User: The target is an exonuclease domain-containing protein from Mesangiospermae, possibly just one domain of it.

Target sequence: MDRLSNAFSLLDIDVDDHHPPPASSSASKPSGKSKINGKGSTELKPALLSENYKLPLVWIDLEMTGLNIETDRILEIACIITDGYLTKSLEGPDLVIHQSKECLDRMGEWCQNHHAASGLTKKVLQSTISEREAEKQVIEFVKRHVGTYTPHLAGNSVYMDFIFLKKYMPDLASLFSHVVVDVSSVRALCIRWYPRDQKKAPAKEKKHRAMDDIRESISELKYFKETIFKAKSKK

Starting minibinder: GDEDEYDDLEAIRDGLRDELAEAREYFAYMLSQFIGAGASGREARAMQQAHQRVLQRMQDDINDVIARMAAVQRRMNQ

Backbone model:
Amino acid sequence: MDRLSNAFSLLDIDVDDHHPPPASSSASKPSGKSKINGKGSTELKPALLSENYKLPLVWIDLEMTGLNIETDRILEIACIITDGYLTKSLEGPDLVIHQSKECLDRMGEWCQNHHAASGLTKKVLQSTISEREAEKQVIEFVKRHVGTYTPHLAGNSVYMDFIFLKKYMPDLASLFSHVVVDVSSVRALCIRWYPRDQKKAPAKEKKHRAMDDIRESISELKYFKETIFKAKSKK
Amino acid sequence: GDEDEYDDLEAIRDGLRDELAEAREYFAYMLSQFIGAGASGREARAMQQAHQRVLQRMQDDINDVIARMAAVQRRMNQ
């Protein structure tokens, strides 16, 4: 069975959700061979690599040709690492991945117009970076800074990004816990439970560039942490 | 108090309106991708109808909040 058969439940989800979450019980358990990630390199002490991010969150945002896991491809990957308390952040790679003109021409009209307007289409055609090369660079960045932790993948609607990572960058995907930190889920709860506080969250500029979107997601989660969670309710 | 309840309901309404707007944008995008992947006219209409049912439920939830706001306003006017 292809490990991407789990992406198949995406069609069931998009009918009832304003985000594309895989809310159904996904069957696959990622306990893959990548758990030997310390093999041969375990003498390298990650704590000696400048900073150690405690309980780290790895923030990833992808730009893609679309949301169909069977046919769509990754165009850009950006990554930031934070500690679990959101007191530090380190911006990592922001890589535009080469895809063929044929691949880009298959995009729906909305994506073609959007990526052309942002300049991403031109950068994709000019890029010399393959998916595998981008994957390796992000893996190196993540491993350098998370030490022996298994980090949680974080972002807005990030479960869709995780599905694409599992298919097209499986070695990178294998570094993460199966539990994601999805800011869109926290926001949905805040709308229901703390609507006045949620209404005051910082405005988003909606630039639709991967690194900027990550920065906005981190800022949004920081706002919720400081305003709504118990540590901010000490009065 | 009634003023606090009204303010809470107003913020919920606005949040749910944001969710509805995001859902509309997402569904339009998904339908466009489905058609571009070769969906038949029948398949596309079925997806659009399923999406419309979801959007209608979201609008109904917003309308319920608006009705509750109106009830709170009537109490405050007494």

Expert: None of these binders has been made or assayed; all structures and binding outcomes are predictions.

User: In the binder's first helix, Asp4 forms a salt bridge with target Arg196, and Gly15 grazes target Ile191. Would Asp4→Asn/Gly15→Ile hurt binding?

Expert: Yes, it's predicted to hurt, so the starting design remains the current lead. No reliable binding pose emerges. Losing the charge or crowding the space beside Gly15 could each be responsible.

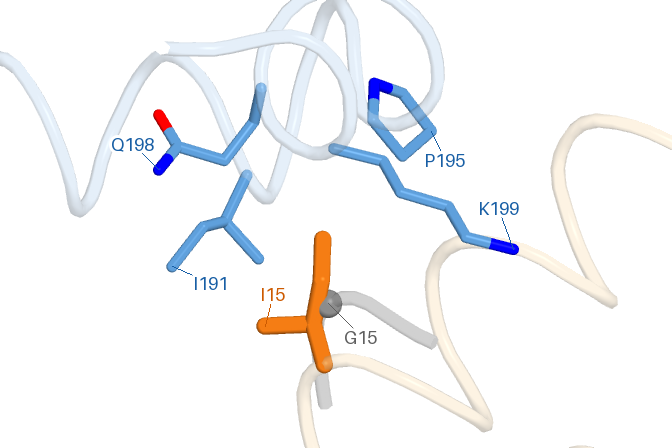
Gly15→Ile near target Ile191 and Pro195, with the old residue gray, the new one orange and target residues blue. The close-ups each come from a single predicted structure, whose polar contacts are dashed; only those that persist from model to model count as bonds in the text.

User: Binder Ala11 rests on target Pro195 and Arg196, and binder Tyr29 on target Gly66, Leu67, Trp110 and Cys111. How does Ala11→Gly/Tyr29→Gln stack up against the current lead?

Expert: Roughly level in predicted binding, so it isn't kept. Gly11 only brushes target Pro195 and Lys199, while Gln29 retains Leu67 and Trp110. The binder shifts, its Asp8 settling against target Arg196 and its Gln33 hydrogen-bonding to target Asp72, which may offset the lost packing.

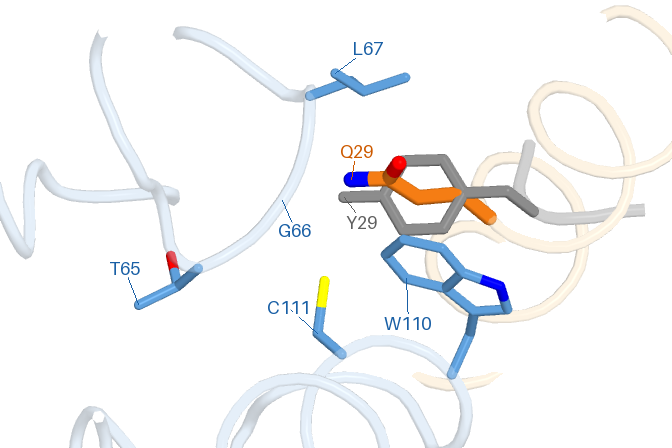
Tyr29→Gln beside target Leu67, Trp110 and Cys111.

User: With Tyr29→Trp alone, in that same patch, would the binder hold on more firmly?

Expert: No, the predicted hold is about as firm, and tyrosine stays. In a shifted pose, Trp29 meets target Leu67, Trp110 and Cys111 but leaves Gly66. The larger ring apparently adds little.

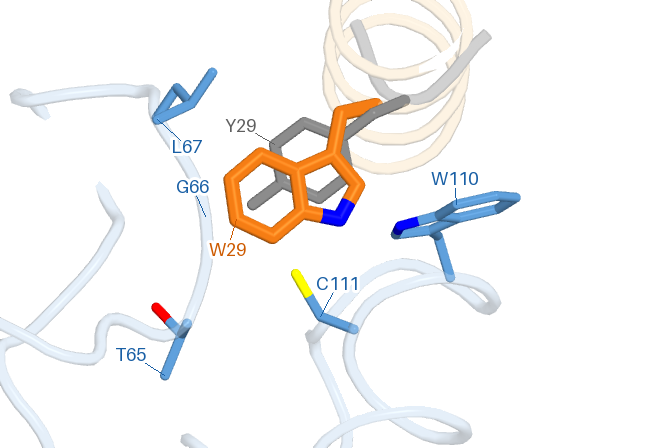
Tyr29→Trp with target Gly66, Leu67, Trp110 and Cys111.

User: Binder Asp7 lies against target Arg196, and Gly15 is next to target Ile191. Would Asp7→Ser/Gly15→Arg be a step backward?

Expert: Yes, predicted binding worsens, and the pair is dropped. Its pose is uncertain. Both rounds that enlarge Gly15 fare worse, suggesting limited room, though neither isolates that change.

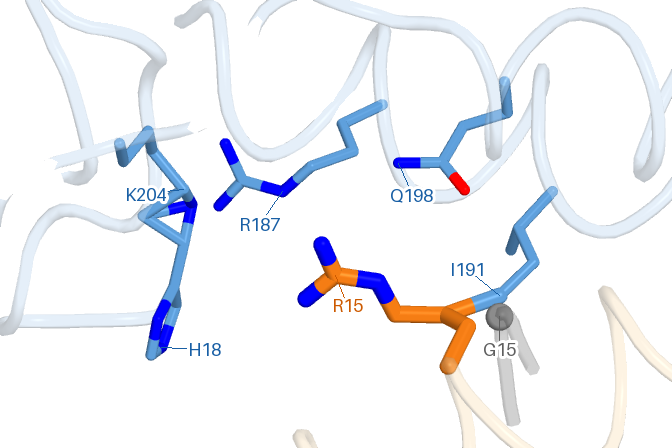
Gly15→Arg near target Arg187, Ile191 and Gln198.

User: Would Ala11→Met/Arg57→Asp hurt? Ala11 sits on target Pro195 and Arg196, while Arg57, in the binder's second helix, has no lasting target contact.

Expert: Yes, weaker binding is expected, so the current lead stands. The variant cannot be placed with confidence. Methionine may be too long for this spot, or the charge reversal may disturb the binder itself.

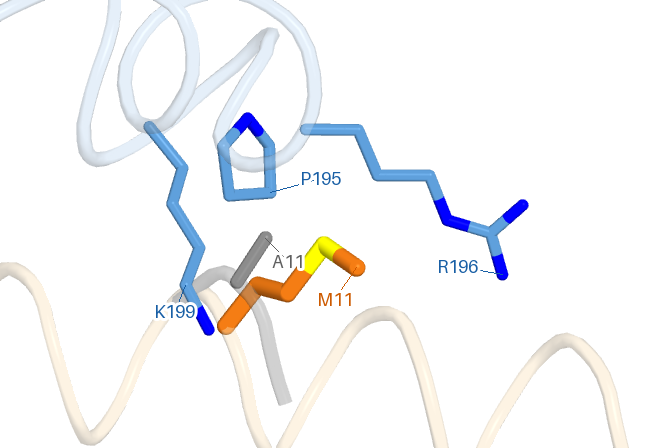
Ala11→Met beside target Pro195, Arg196 and Lys199.

User: How does Ala11→Ile/Glu22→His compare? It replaces the same alanine and a binder glutamate that skims target Arg187.

Expert: It falls behind in predicted binding and is set aside. There is no dependable pose to interpret, but branched isoleucine could crowd target Pro195, and histidine gives up a negative charge near an arginine.

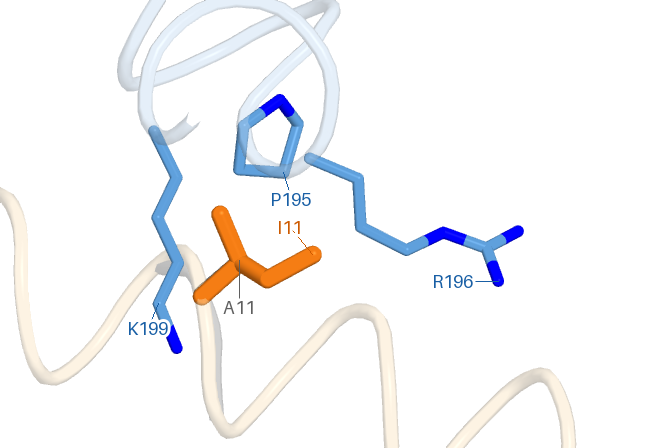
Ala11→Ile, overlaid on the earlier pose, with target Pro195, Arg196 and Lys199.

User: Binder Asp14 makes a salt bridge with target Lys199. Would Asp14→Trp give a firmer hold?

Expert: No, the modelled hold is much the same, so Asp14 stays. Trp14 lies against Lys199, perhaps replacing charge attraction with comparable packing. As the pose shifts, binder Asp4 gains a backbone hydrogen bond with target Arg196, while binder Asp7 loses its contact there.

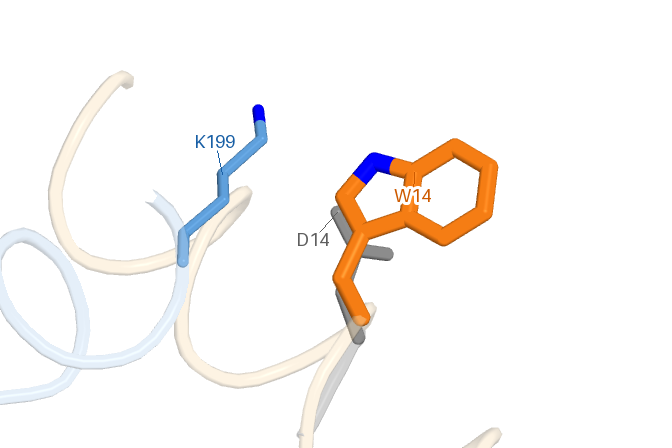
Asp14→Trp beside target Lys199.

User: Would Ala11→Phe/Met58→Tyr be a step backward? Ala11 touches target Pro195 and Arg196; Met58, in the second helix, makes no consistent contact.

Expert: Yes, computed binding worsens, with no trustworthy pose, and neither change is kept. Larger residues at position 11 keep appearing in poorer variants, which suggests a tight fit, although each comes with another change.

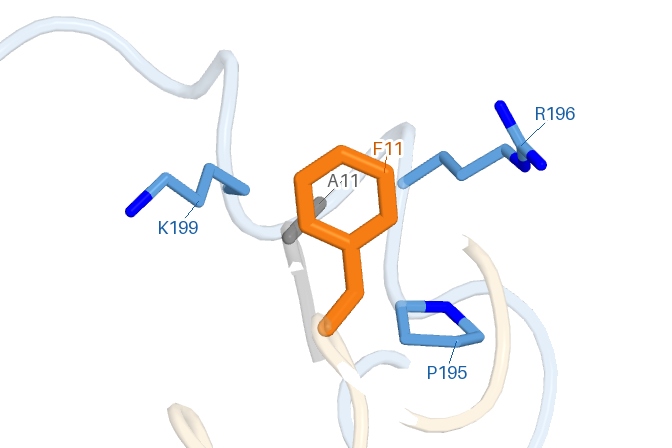
Ala11→Phe with target Pro195, Arg196 and Lys199.

User: Binder Asp7 leans on target Arg196, and binder Tyr26 on target Leu67. Would Asp7→Leu/Tyr26→Phe hurt?

Expert: No, it's actually predicted to help, and this becomes the current lead. The pose shifts, but both positions keep their partners. Leucine favors helices and may suit the arginine's hydrocarbon stem, while phenylalanine removes a polar hydroxyl near nonpolar Leu67. Either or both could supply the gain.

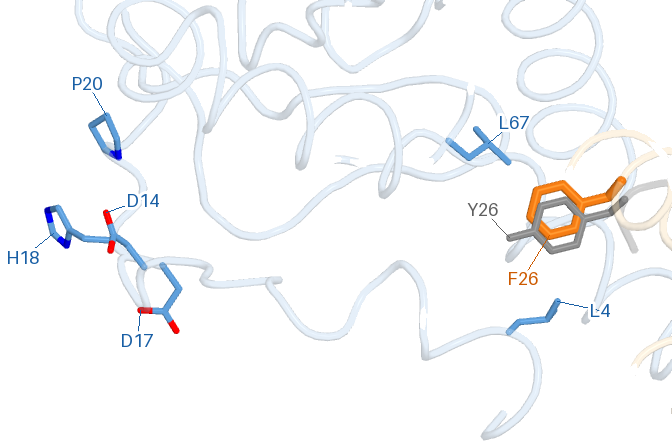
Tyr26→Phe near target Leu67, His18 and Pro20.

User: Binder Ile12 contacts target Pro195. How does Ile12→Leu stack up against the new lead?

Expert: Ahead of it in predicted binding, so it carries forward. Leu12 keeps Pro195 and also reaches target Ile191. Moving the side chain's branch farther from the backbone probably fits this nonpolar patch better without adding bulk.

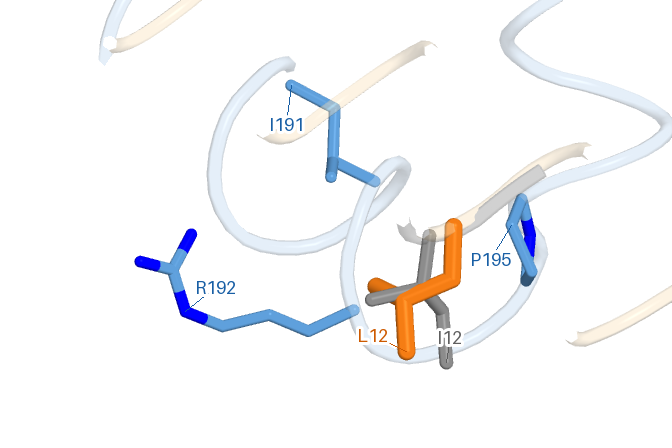
Ile12→Leu with target Ile191, Arg192 and Pro195.

User: Binder Glu19 lies against target Ile191 and forms a salt bridge with Arg192. With Glu19→Trp, would the binder hold more firmly?

Expert: No, far less firmly by prediction, so Glu19 stays. No convincing pose is found. Tryptophan cannot make the salt bridge, and its bulk may also obstruct the fit against the target helix.

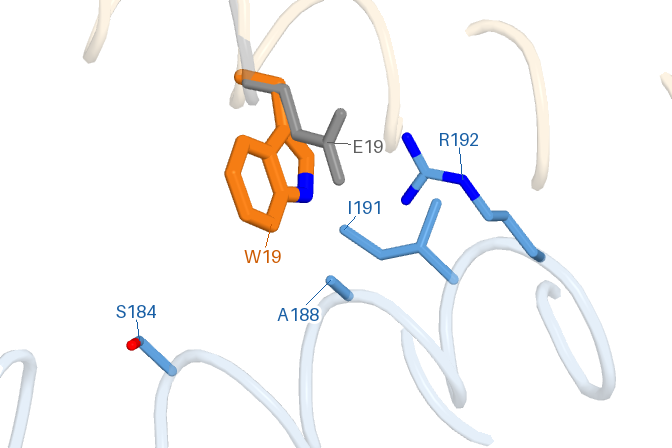
Glu19→Trp, overlaid on the earlier pose, near target Ala188, Ile191 and Arg192.

User: Would Tyr29→Met/Val54→Glu be a step backward? Tyr29 covers target Gly66, Leu67, Trp110 and Cys111, while second-helix Val54 has no regular target partner.

Expert: No, the prediction is more like standing still, and the current lead is unchanged. The binder shifts, with Met29 keeping all but Gly66 and Glu54 still unengaged. A flexible nonpolar chain seems able to stand in for the ring.

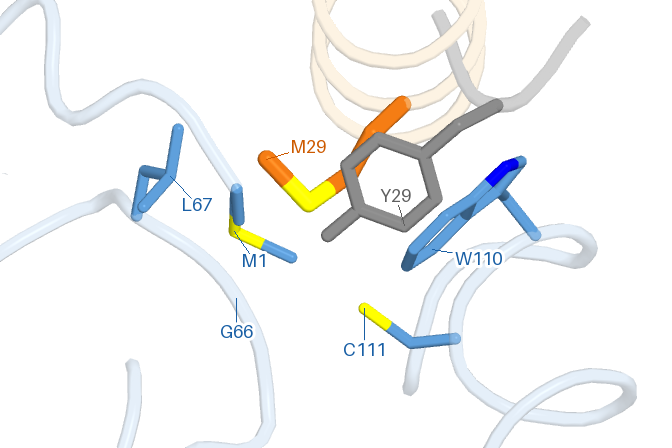
Tyr29→Met beside target Leu67, Trp110 and Cys111.

User: Would Ala11→Arg/Glu19→Asp hurt? These are the binder's alanine against target Pro195 and Arg196 and its glutamate paired with target Arg192.

Expert: Yes, it's predicted to hurt badly, and both are dropped. The pose is unresolved. Aspartate keeps the charge but may fall short of Arg192, while arginine brings bulk and positive charge to an already positive patch. Their effects can't be separated.

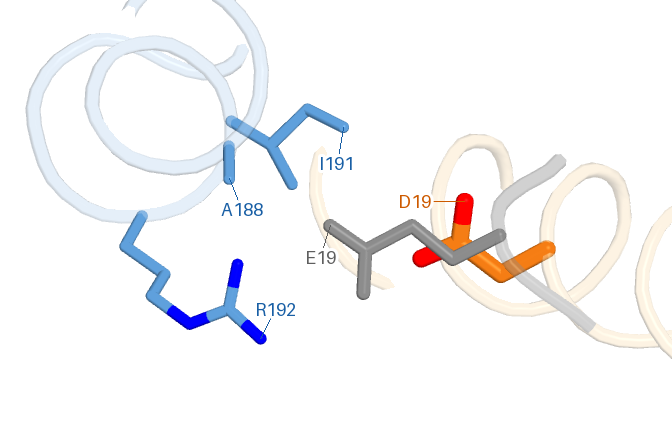
Glu19→Asp, overlaid on the earlier pose, with target Ile191 and Arg192.

User: Binder Gln33 only brushes target Thr65, Gly66, Asn68, Asp72 and Gly108. How does Gln33→Thr compare with the current lead?

Expert: It comes out ahead on computed binding and takes over. Thr33 hydrogen-bonds to the backbone of target Leu67 and nestles against Leu67 and Asn68. Binder Ala28 also meets target Trp110, and binder Ser32 hydrogen-bonds to the backbone of target Cys111. A short polar side chain probably anchors this loop better than long, flexible glutamine.

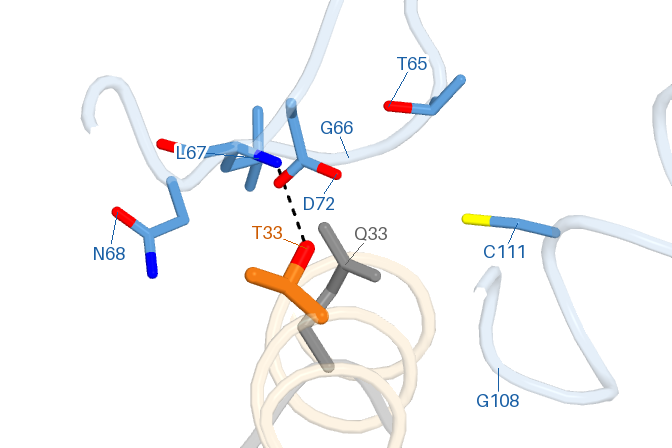
Gln33→Thr with target Gly66, Leu67 and Asn68.

User: Binder Gly36 grazes target Arg106 and Gly108, and second-helix Gln73 has no stable contact. Would Gly36→Ala/Gln73→Lys tighten the hold?

Expert: Yes, a firmer hold is predicted, and both join the current lead. Ala36 only skims target Arg106, Met107 and Gly108, and Lys73 finds no steady partner. In the shifted pose, binder Glu25 hydrogen-bonds to target Trp110, and binder Ser32 trades the backbone of target Cys111 for those of Glu109 and Trp110. Binder Ala28 loses its packing against Trp110. Alanine may steady the helix, but its contribution isn't isolated.

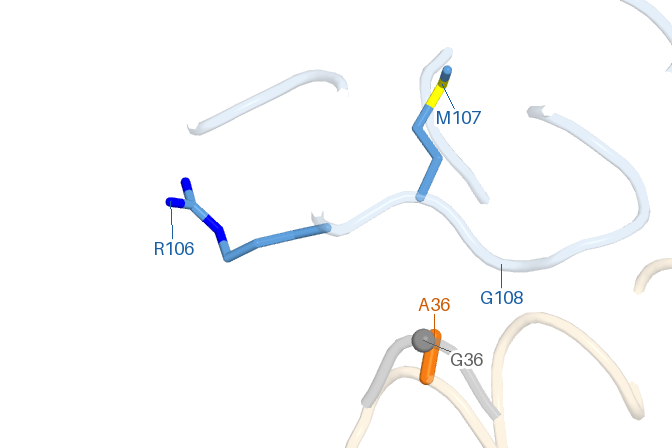
Gly36→Ala near target Arg106, Met107 and Gly108.

User: Binder Met30 rests on target Leu67, while second-helix His51 has no persistent contact. Would Met30→Glu/His51→Arg be a step backward?

Expert: No, a predicted step forward, and both are kept. The pose shifts, leaving Glu30 in only faint contact with Leu67 and Arg51 without a steady target partner. The contacts don't explain this gain.

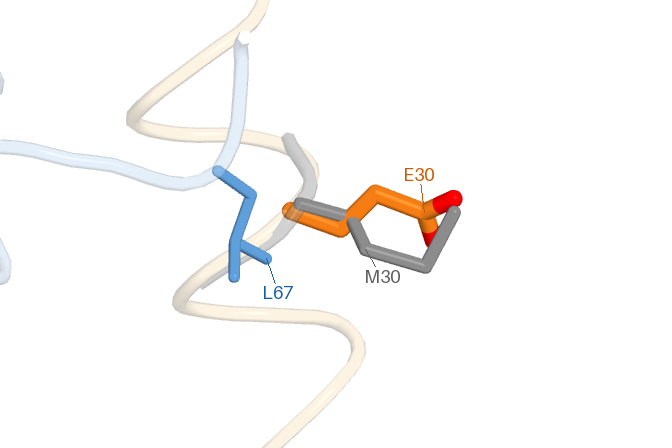
Met30→Glu beside target Leu67.

User: Binder Ala11 now sits against target Pro195, Arg196 and Lys199. Would Ala11→Trp alone hurt?

Expert: Yes, it's expected to weaken binding, so alanine stays. Trp11 touches the same residues, but target Arg196 loses its salt bridge with binder Asp4 and its packing with binder Leu7. The ring likely disrupts its neighbors' fit, consistent with the earlier rounds that enlarge this position.

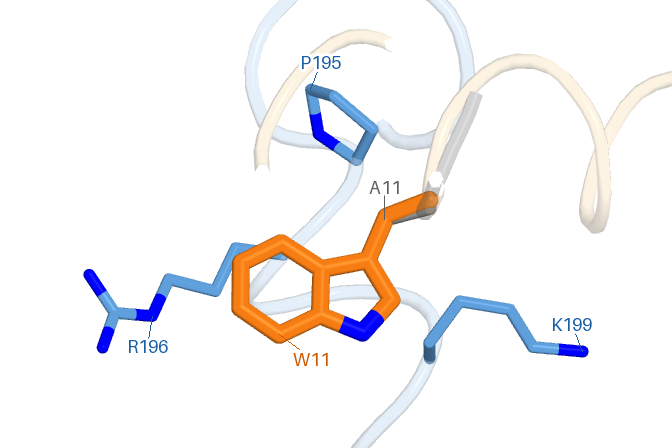
Ala11→Trp with target Pro195, Arg196 and Lys199.

User: Binder Ala28 lightly touches target Trp110, and Tyr29 still covers target Gly66, Leu67, Trp110 and Cys111. How does Ala28→Met/Tyr29→Trp stack up?

Expert: Behind the current lead in predicted binding, so it isn't adopted. Met28 presses against Trp110, and Trp29 keeps the tyrosine's partners while adding target Met64, so the contacts don't account for the loss. Tyr29→Trp alone is about neutral in the starting design, which casts some suspicion on Met28 or the combination, but the surrounding sequence now differs.

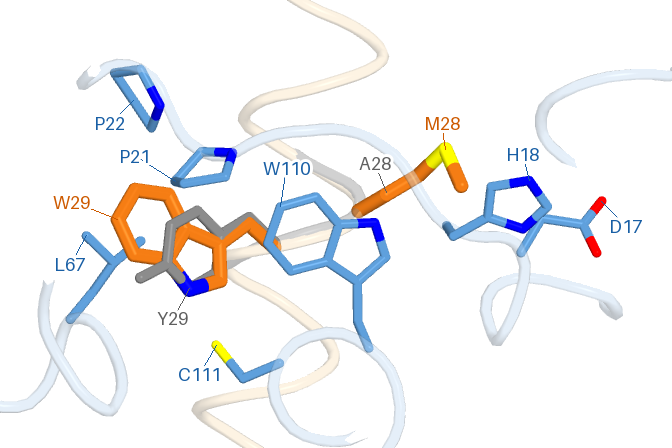
Ala28→Met/Tyr29→Trp near target Leu67, Trp110 and Cys111, with the previous binder overlaid on the new pose.

User: Which design is best overall, and what does this target want from a binder?

Expert: The best carries Asp7→Leu/Ile12→Leu/Tyr26→Phe/Met30→Glu/Gln33→Thr/Gly36→Ala/His51→Arg/Gln73→Lys. Its predicted binding is far better than the starting design's, and its interface is modelled with confidence.

Final sequence: GDEDEYLDLEALRDGLRDELAEAREFFAYELSTFIAAGASGREARAMQQARQRVLQRMQDDINDVIARMAAVKRRMNQ

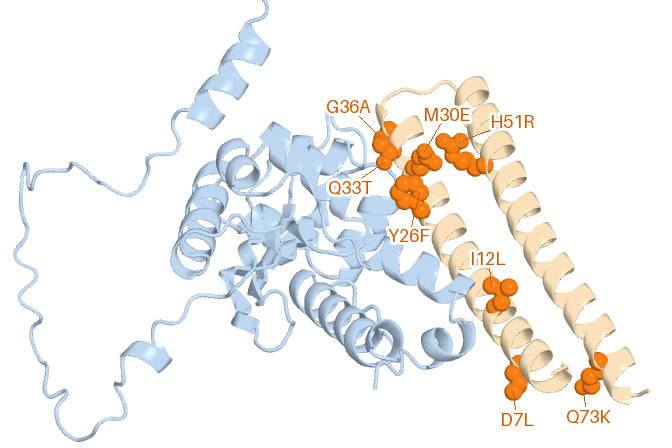
The final complex, with the target pale blue, the binder pale orange and side chains that differ from the start as orange spheres.

The predictions favor a binder whose first helix spans two target patches. One combines positive charges with nonpolar surface. There, binder Asp4 and Asp8 pair with target Arg196, and binder Glu19 with target Arg192. Binder Asp14 pairs with target Lys199, though tryptophan serves about as well. Among these charges, the favored binder has leucine at 7 against target Arg196, leucine at 12 against target Ile191 and Pro195, and small residues at 11 and probably 15.

The other patch, around target Leu67 and Trp110, suits nonpolar packing bordered by hydrogen bonds. Binder Phe26 and Tyr29 provide packing, with position 29 tolerating several substitutes, while Glu25, Ser32 and the short Thr33 provide the hydrogen bonds. Leu7 with Phe26, Ala36 with Lys73, and Glu30 with Arg51 are supported only as pairs.

The predictions argue against replacing binder Glu19 or enlarging Ala11 and, less certainly, against enlarging Gly15. They also disfavor adding bulk at 28 and 29 together, where touching more of the target comes with weaker expected binding.